The starting design is an 88-residue minibinder that lies against the strands and adjoining loops of its target, an IrrE N-terminal-like domain-containing protein from Paenibacillaceae. All structures and binding outcomes here are computed predictions, and none comes from an assay.

Target sequence: MAIKQLVNQIVRKYGTNNPFKIASQKNIIVLFEPLGGMMGYFNTYKRIPMIHINEDLDEHDQKYTCAHELGHAFQHRNVNTPFLKRNTLQSIDKIEREANQFAVELLIPDKLLLEGMTIYEAASRCGVPEEVAHLKKPTKRSFWKDDDSYINF

Starting binder: MPENYRITLLAPPENGARAIEVKALPDGTVREKLPNGDEVDMPLEDLLRRNPDFEIMKVNRLSPDGKSILSEEVVDVKDALAELARQR

Here is the predicted structure of the unmutated complex.
Amino acid sequence: MAIKQLVNQIVRKYGTNNPFKIASQKNIIVLFEPLGGMMGYFNTYKRIPMIHINEDLDEHDQKYTCAHELGHAFQHRNVNTPFLKRNTLQSIDKIEREANQFAVELLIPDKLLLEGMTIYEAASRCGVPEEVAHLKKPTKRSFWKDDDSYINF
Amino acid sequence: MPENYRITLLAPPENGARAIEVKALPDGTVREKLPNGDEVDMPLEDLLRRNPDFEIMKVNRLSPDGKSILSEEVVDVKDALAELARQR
Repeated sequence: MAIKQLVNQIVRKYGTNNPFKIASQKNIIVLFEPLGGMMGYFNTYKRIPMIHINEDLDEHDQKYTCAHELGHAFQHRNVNTPFLKRNTLQSIDKIEREANQFAVELLIPDKLLLEGMTIYEAASRCGVPEEVAHLKKPTKRSFWKDDDSYINF
Repeated sequence: MPENYRITLLAPPENGARAIEVKALPDGTVREKLPNGDEVDMPLEDLLRRNPDFEIMKVNRLSPDGKSILSEEVVDVKDALAELARQR
């Protein structure tokens, strides 16, 4: 399943794209800890999924970190995942790229781009670091949705 | 500066997964920061009694400024309290 399709299903299921609310509804513990130079990490303790976020990050970076680690919770639950660090946001490691792509798709609603916002404007508005904004996949415009909206009654 | 330890307690997920984090103090008490910013000190035993479904998950040694975890390994709670008690 493509990561965009997975994210769209998650947003529909949980009714939000807020990673903290999604984590709460999925019984994932979110801890804010003094992680020094690291942004966060994901692990499982006694079968309980846990997201660890550096308490010293600003709100946008904490939200992005939560979304990235939530990507591991949905896609890589039984895999050892690395610490997220600011200087390796553009990691070539497949698992980290998938978590970054998950976060970008979750935090940037497709509608902003369909309404004409550039990816960089959308990333800034949604708290997505510029370094990973390019991971946002384009959405095909749906002509059938416009047709369905005008079904005669 | 006295040693800095943070104790993490974890409730089982069947009751809604929850965590409590407290600072260990030299006299064997722990300090909890409430949502309103107030701090409450109590003996560790009282914290555990008030939260019977919680278990100690880990104890971390922190940097003197409290901004970094110094140990990659979980510190034993008895060892942390004994170390703090020697600093009285």

The binder's L10, P13, A17, A19 and M57 cover a largely nonpolar patch formed by target I29, Y45, I48 and M50. Binder R6, L62 and I69 gather around target P34, with I69 also making a backbone hydrogen bond to it. Salt bridges join binder R6 to target E55, binder E55 to target K46, and binder K58 to target E33. Binder E21 rests on target L31, close to the like charge of target E33.

Mutations are always in the binder. Each mutant is compared with the parent sequence, the best design up to that point, and replaces it only if predicted to be better.

With T8L + P13M, computed binding goes down. In the parent, T8 on strand 1 only grazes target L31, while the loop residue P13 sits against target I48. The mutant cannot be placed reliably on the target. Larger side chains may crowd the interface, or the loop may need proline's rigidity, but the two effects cannot be separated.

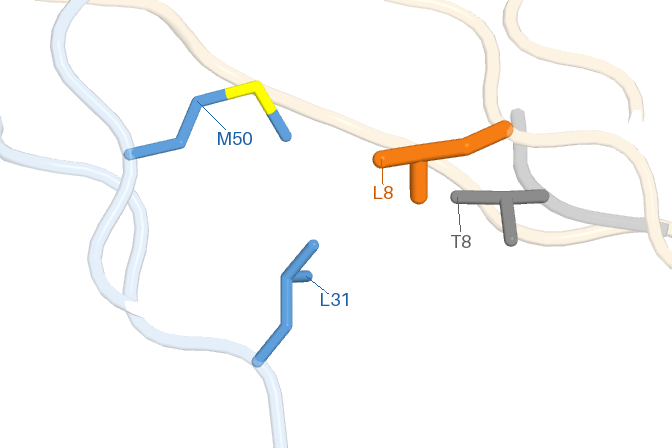
T8L near target L31 and M50, with the old side chain in gray, the new one in orange and target residues in blue. Here and below, any dashes link polar atoms that lie close in one sampled model; only those that persist from model to model count as bonds in the text.

R6F + E21W is predicted to be harmless, with about the same result as the parent, which stays in place. F6 keeps the contact with target P34 but gives up arginine's salt bridge to target E55. On strand 2, W21 replaces a repulsive charge near target E33 with a hydrogen bond to it, and lies against both E33 and P34 of the target. The binder shifts, and its K58 loses its salt bridge. Gains and losses plausibly cancel.

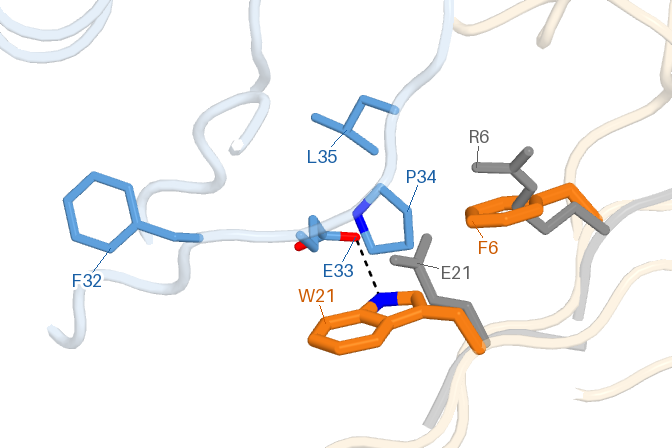
R6F + E21W beside target F32, E33, P34 and L35, with the old binder laid onto the new pose.

R6I + L10F is inferior by the score. Both positions are on strand 1, where R6 paired with target E55 and L10 nestled against target I29 and Y45. No dependable pose emerges. Since the previous mutant tolerated losing arginine, suspicion falls on the bulk of F10 or the branched shape of I6, though neither is tested alone.

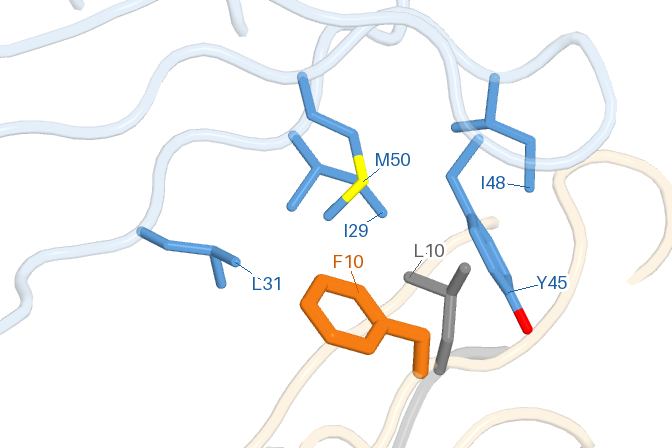
L10F overlaid on the earlier pose, among target I29, L31, Y45, I48 and M50.

A17T + K58Y is predicted to destabilize the complex. The small loop residue A17 fitted against target I29, and K58 on strand 5 paired with target E33. Threonine adds polar bulk at a nonpolar contact, and tyrosine cannot form the salt bridge. Either could account for the mutant's uncertain placement.

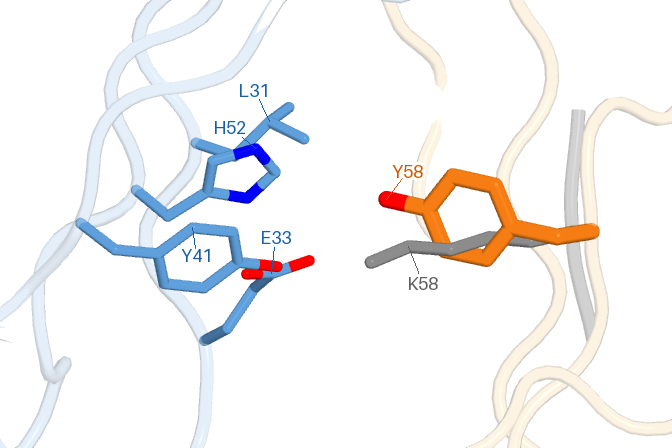
K58Y overlaid on the earlier pose, near target L31, E33, Y41 and H52.

N60S sends computed binding up sharply and becomes the parent sequence. Neither asparagine nor serine at this strand 5 position touches the target consistently, so the effect appears indirect. Elsewhere, binder L10 picks up target L31, binder P12 meets target I48, and binder E14 forms a salt bridge with target R47. Binder E21 no longer crowds target E33, while binder L10 and M57 let go of target Y45. The smaller side chain may let the binder settle differently, but the contacts do not show how.

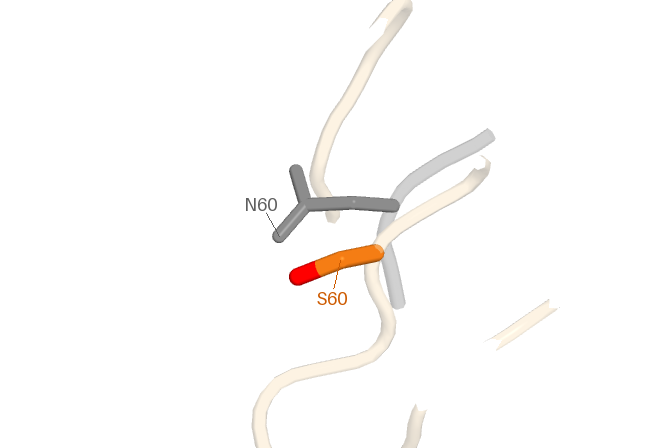
N60S, with no target residue close enough to be drawn.

E72K is predicted to be very harmful. E72, on strand 6, lies near target E33, so reversing its charge might seem to turn repulsion into attraction. Instead the model loses any convincing pose, which the contacts do not explain. One possibility is that lysine disturbs the charge balance around binder K58, already paired with that target glutamate.

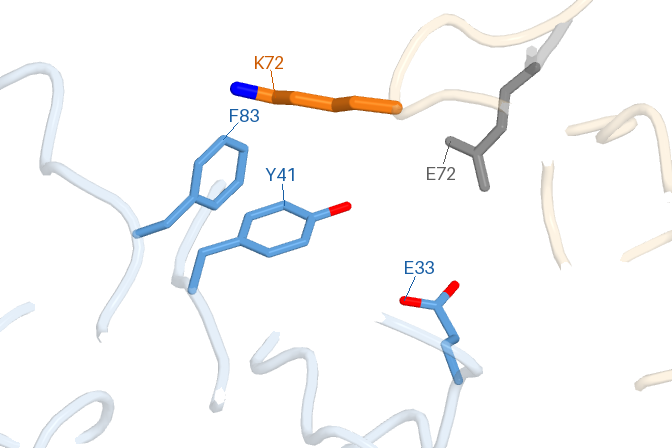
E72K overlaid on the earlier pose, near target E33, Y41 and F83.

Computed binding falls steeply with E14W. This loop glutamate paired with target R47. Tryptophan instead lies against target N27, I29 and I48, and its backbone hydrogen-bonds to target N27. The binder moves and picks up other contacts, but its R6 loses a hydrogen bond to the backbone of target F32, its L10 leaves target M50, and its P12 leaves target I48. The new packing apparently cannot repay the lost salt bridge and displaced neighbors.

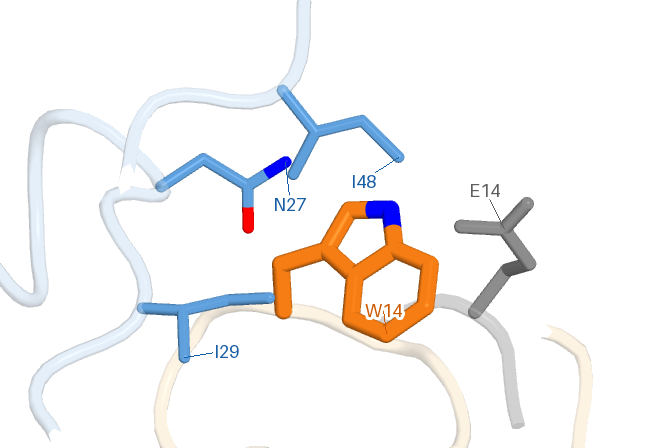
E14W against target N27, I29 and I48, with the old binder laid onto the new pose.

K58E is far inferior by the score. Lysine formed a salt bridge with target E33, whereas glutamate would bring a like charge to the same spot, and no reliable pose is found. Together with the earlier tyrosine mutant, this suggests that the position needs its positive charge.

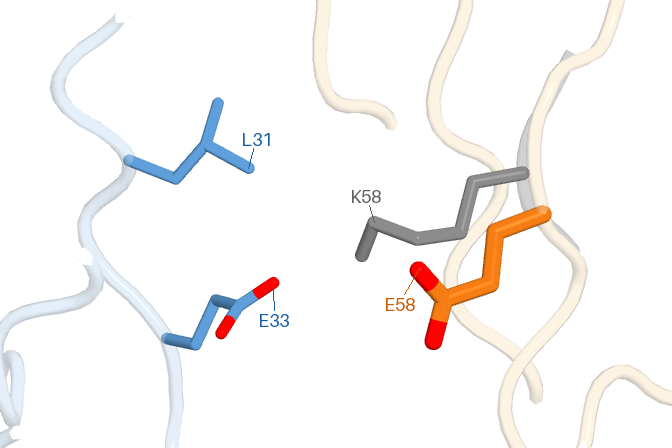
K58E near target L31 and E33.

K67N is predicted to destabilize the complex greatly. The loop residue K67 made a backbone-to-backbone hydrogen bond with target G36. Asparagine could in principle keep that bond, so the contact alone does not explain why the mutant has no well-defined placement.

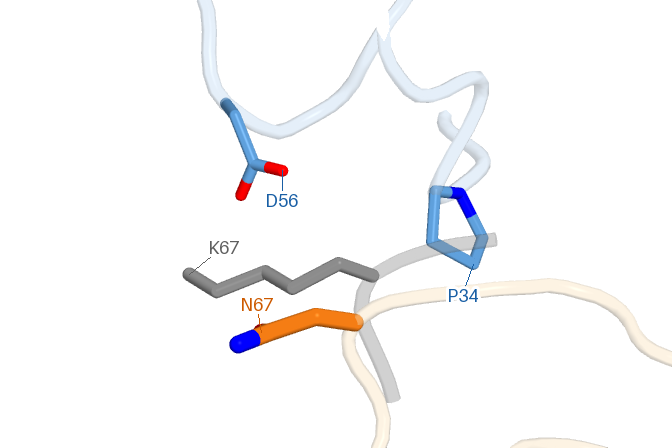
K67N near target P34 and D56.

For R18F, computed binding drops a long way. Arginine and phenylalanine at this strand 2 position both just brush target I29, and the only contact lost is between binder A17 and that same isoleucine. The aromatic ring may disturb the adjoining loop, although so small a change hardly accounts for the size of the drop.

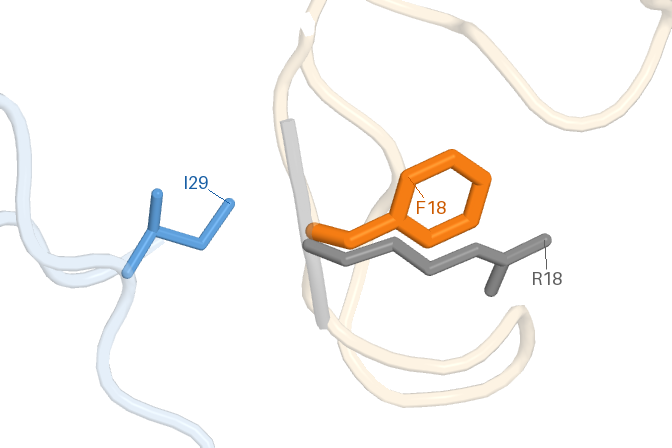
R18F beside target I29.

E14I is predicted to be strongly harmful. Isoleucine cannot replace glutamate's salt bridge to target R47, and the binder's position becomes uncertain. As with tryptophan, a nonpolar side chain seems a poor substitute for the acid.

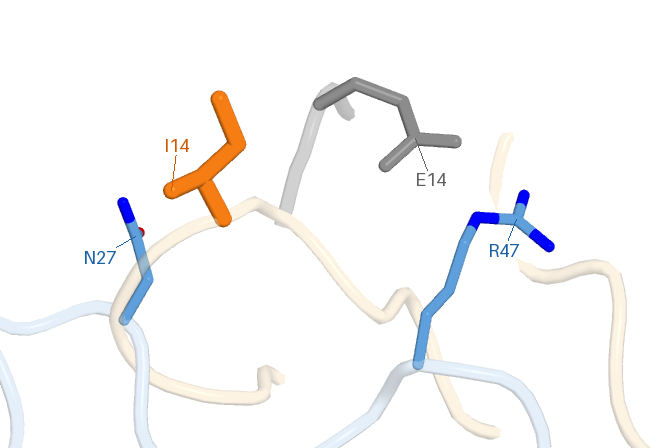
E14I overlaid on the earlier pose, near target N27 and R47.

K67I also ranks as far inferior by the score. With no trustworthy pose, the fate of the backbone bond to target G36 is unknown. Both a polar and a nonpolar replacement fare badly here, so lysine may contribute through its charge or by supporting the loop's shape.

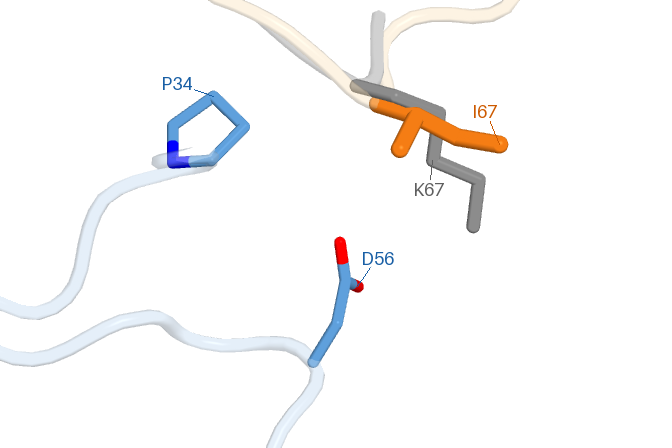
K67I near target P34 and D56.

I69L takes computed binding down heavily. The loop isoleucine lay against target E33 and P34 and shared a backbone hydrogen bond with the latter. Leucine has the same size but branches farther from the backbone, and it yields no convincing pose. Isoleucine's shape may help hold this stretch in position for backbone pairing.

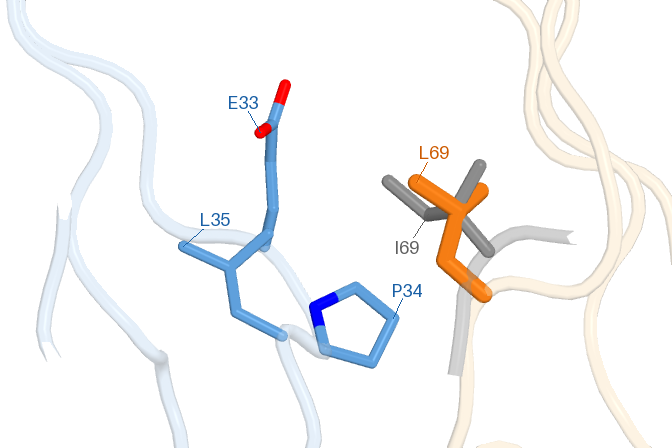
I69L beside target E33, P34 and L35.

T8S + E14R is predicted to destabilize the complex severely. T8 made only slight contact with target L31, while E14 paired with target R47. The mutant cannot be placed with confidence. Arginine facing arginine is the likelier cause, in line with the other replacements of E14, but serine may contribute.

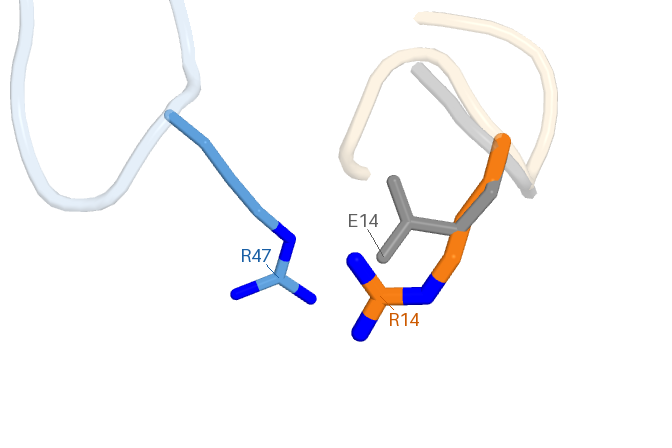
E14R overlaid on the earlier pose, near target R47.

By the score, R6E + S68P is much inferior. R6 hydrogen-bonded to the backbone of target F32 and paired with target E55, and the loop residue S68 skimmed target P34 and G36. No settled pose remains. Glutamate could repel target E55, while proline could distort the loop between two residues that bond to the target backbone.

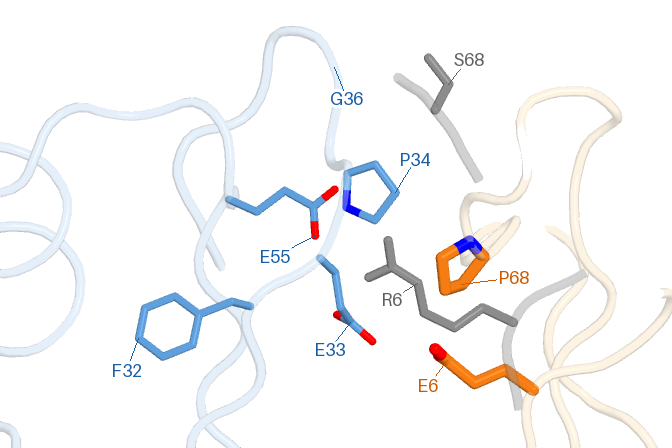
R6E + S68P overlaid on the earlier pose, near target F32, E33, P34, G36 and E55.

E21Q + S68M is predicted to be helpful, and both mutations enter the parent sequence. E21 hardly reached target F32, but glutamine hydrogen-bonds to its backbone. The amide can donate a hydrogen bond, which a charged carboxylate cannot, and it brings no negative charge near target E33. M68 only grazes target P34. Elsewhere, binder T8 gains packing on target L31, and binder I56 leaves target I48. Q21 offers the more visible explanation, but the pair shares the credit.

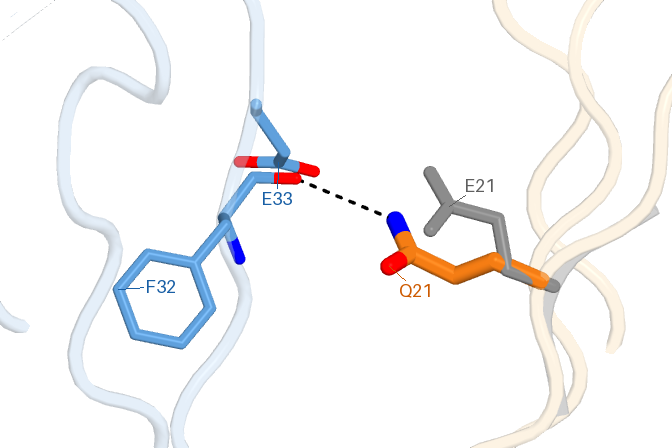
E21Q beside target F32 and E33.

Q21I drives computed binding far down. Isoleucine cannot make the side-chain hydrogen bond to target F32 and only brushes target L31 and F32. Binder L10 trades target L31 for Y45, and binder M57 gains target Y45 and M50, while binder P12 and I56 lose their respective contacts with target I48 and Y45. The result supports a role for the hydrogen bond at position 21.

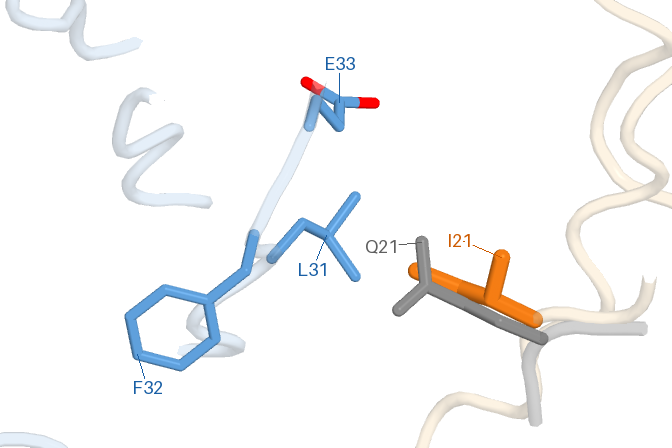
Q21I near target L31, F32 and E33.

V74Y is predicted to stabilize the complex and is carried forward. Valine on strand 6 touched target Y45. Tyrosine keeps that contact, extends to target M50 and hydrogen-bonds to target N43, while binder I56 regains target I48. A ring tipped with a hydroxyl seems well matched to a nonpolar patch with a polar rim.

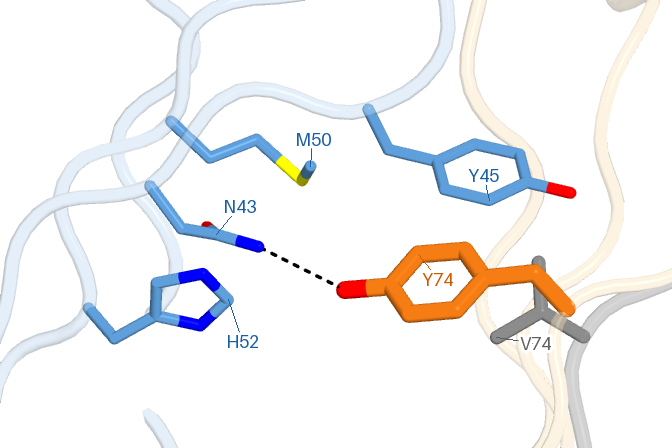
V74Y among target N43, Y45, M50 and H52.

The best design overall carries E21Q + N60S + S68M + V74Y. It is far superior to the start by the score, and its interface is predicted with confidence.

Final binder: MPENYRITLLAPPENGARAIQVKALPDGTVREKLPNGDEVDMPLEDLLRRNPDFEIMKVSRLSPDGKMILSEEYVDVKDALAELARQR

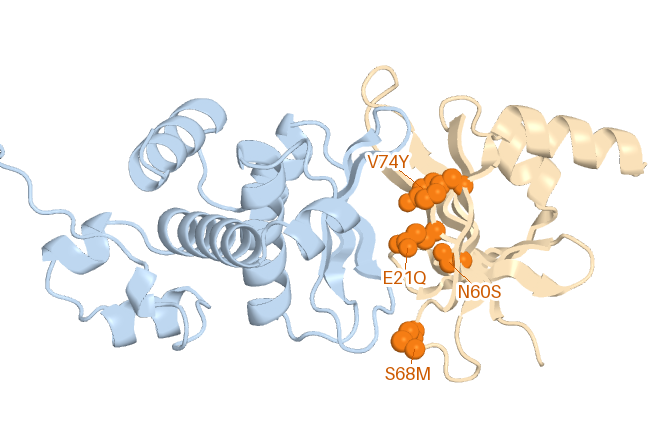
The final complex, with the target in pale blue, the binder in pale orange and the side chains that differ from the start as orange spheres.

The predictions favor a binder that covers target I29, L31, Y45, I48 and M50 with compact, mostly nonpolar side chains, here T8, L10, P12, P13, A17 and I56. Tyrosine at binder position 74 adds both packing and a hydrogen bond. Along target F32 to G36, they favor a hydrogen-bond donor such as glutamine at binder position 21, with K67 and I69 retained to pair backbone with backbone. Serine is preferred over asparagine at position 60, apparently for indirect reasons.

Among charges, the modelled interface favors an acid at binder position 14 for target R47 and a base at position 58 for target E33. Binder R6 and D76 add salt bridges to target E55 and K46, respectively. The predictions argue against reversing these pairs, putting nonpolar side chains at positions 14 or 18, and using isoleucine at position 21. They also caution against changes that merely look safe, such as leucine for I69 or lysine for E72.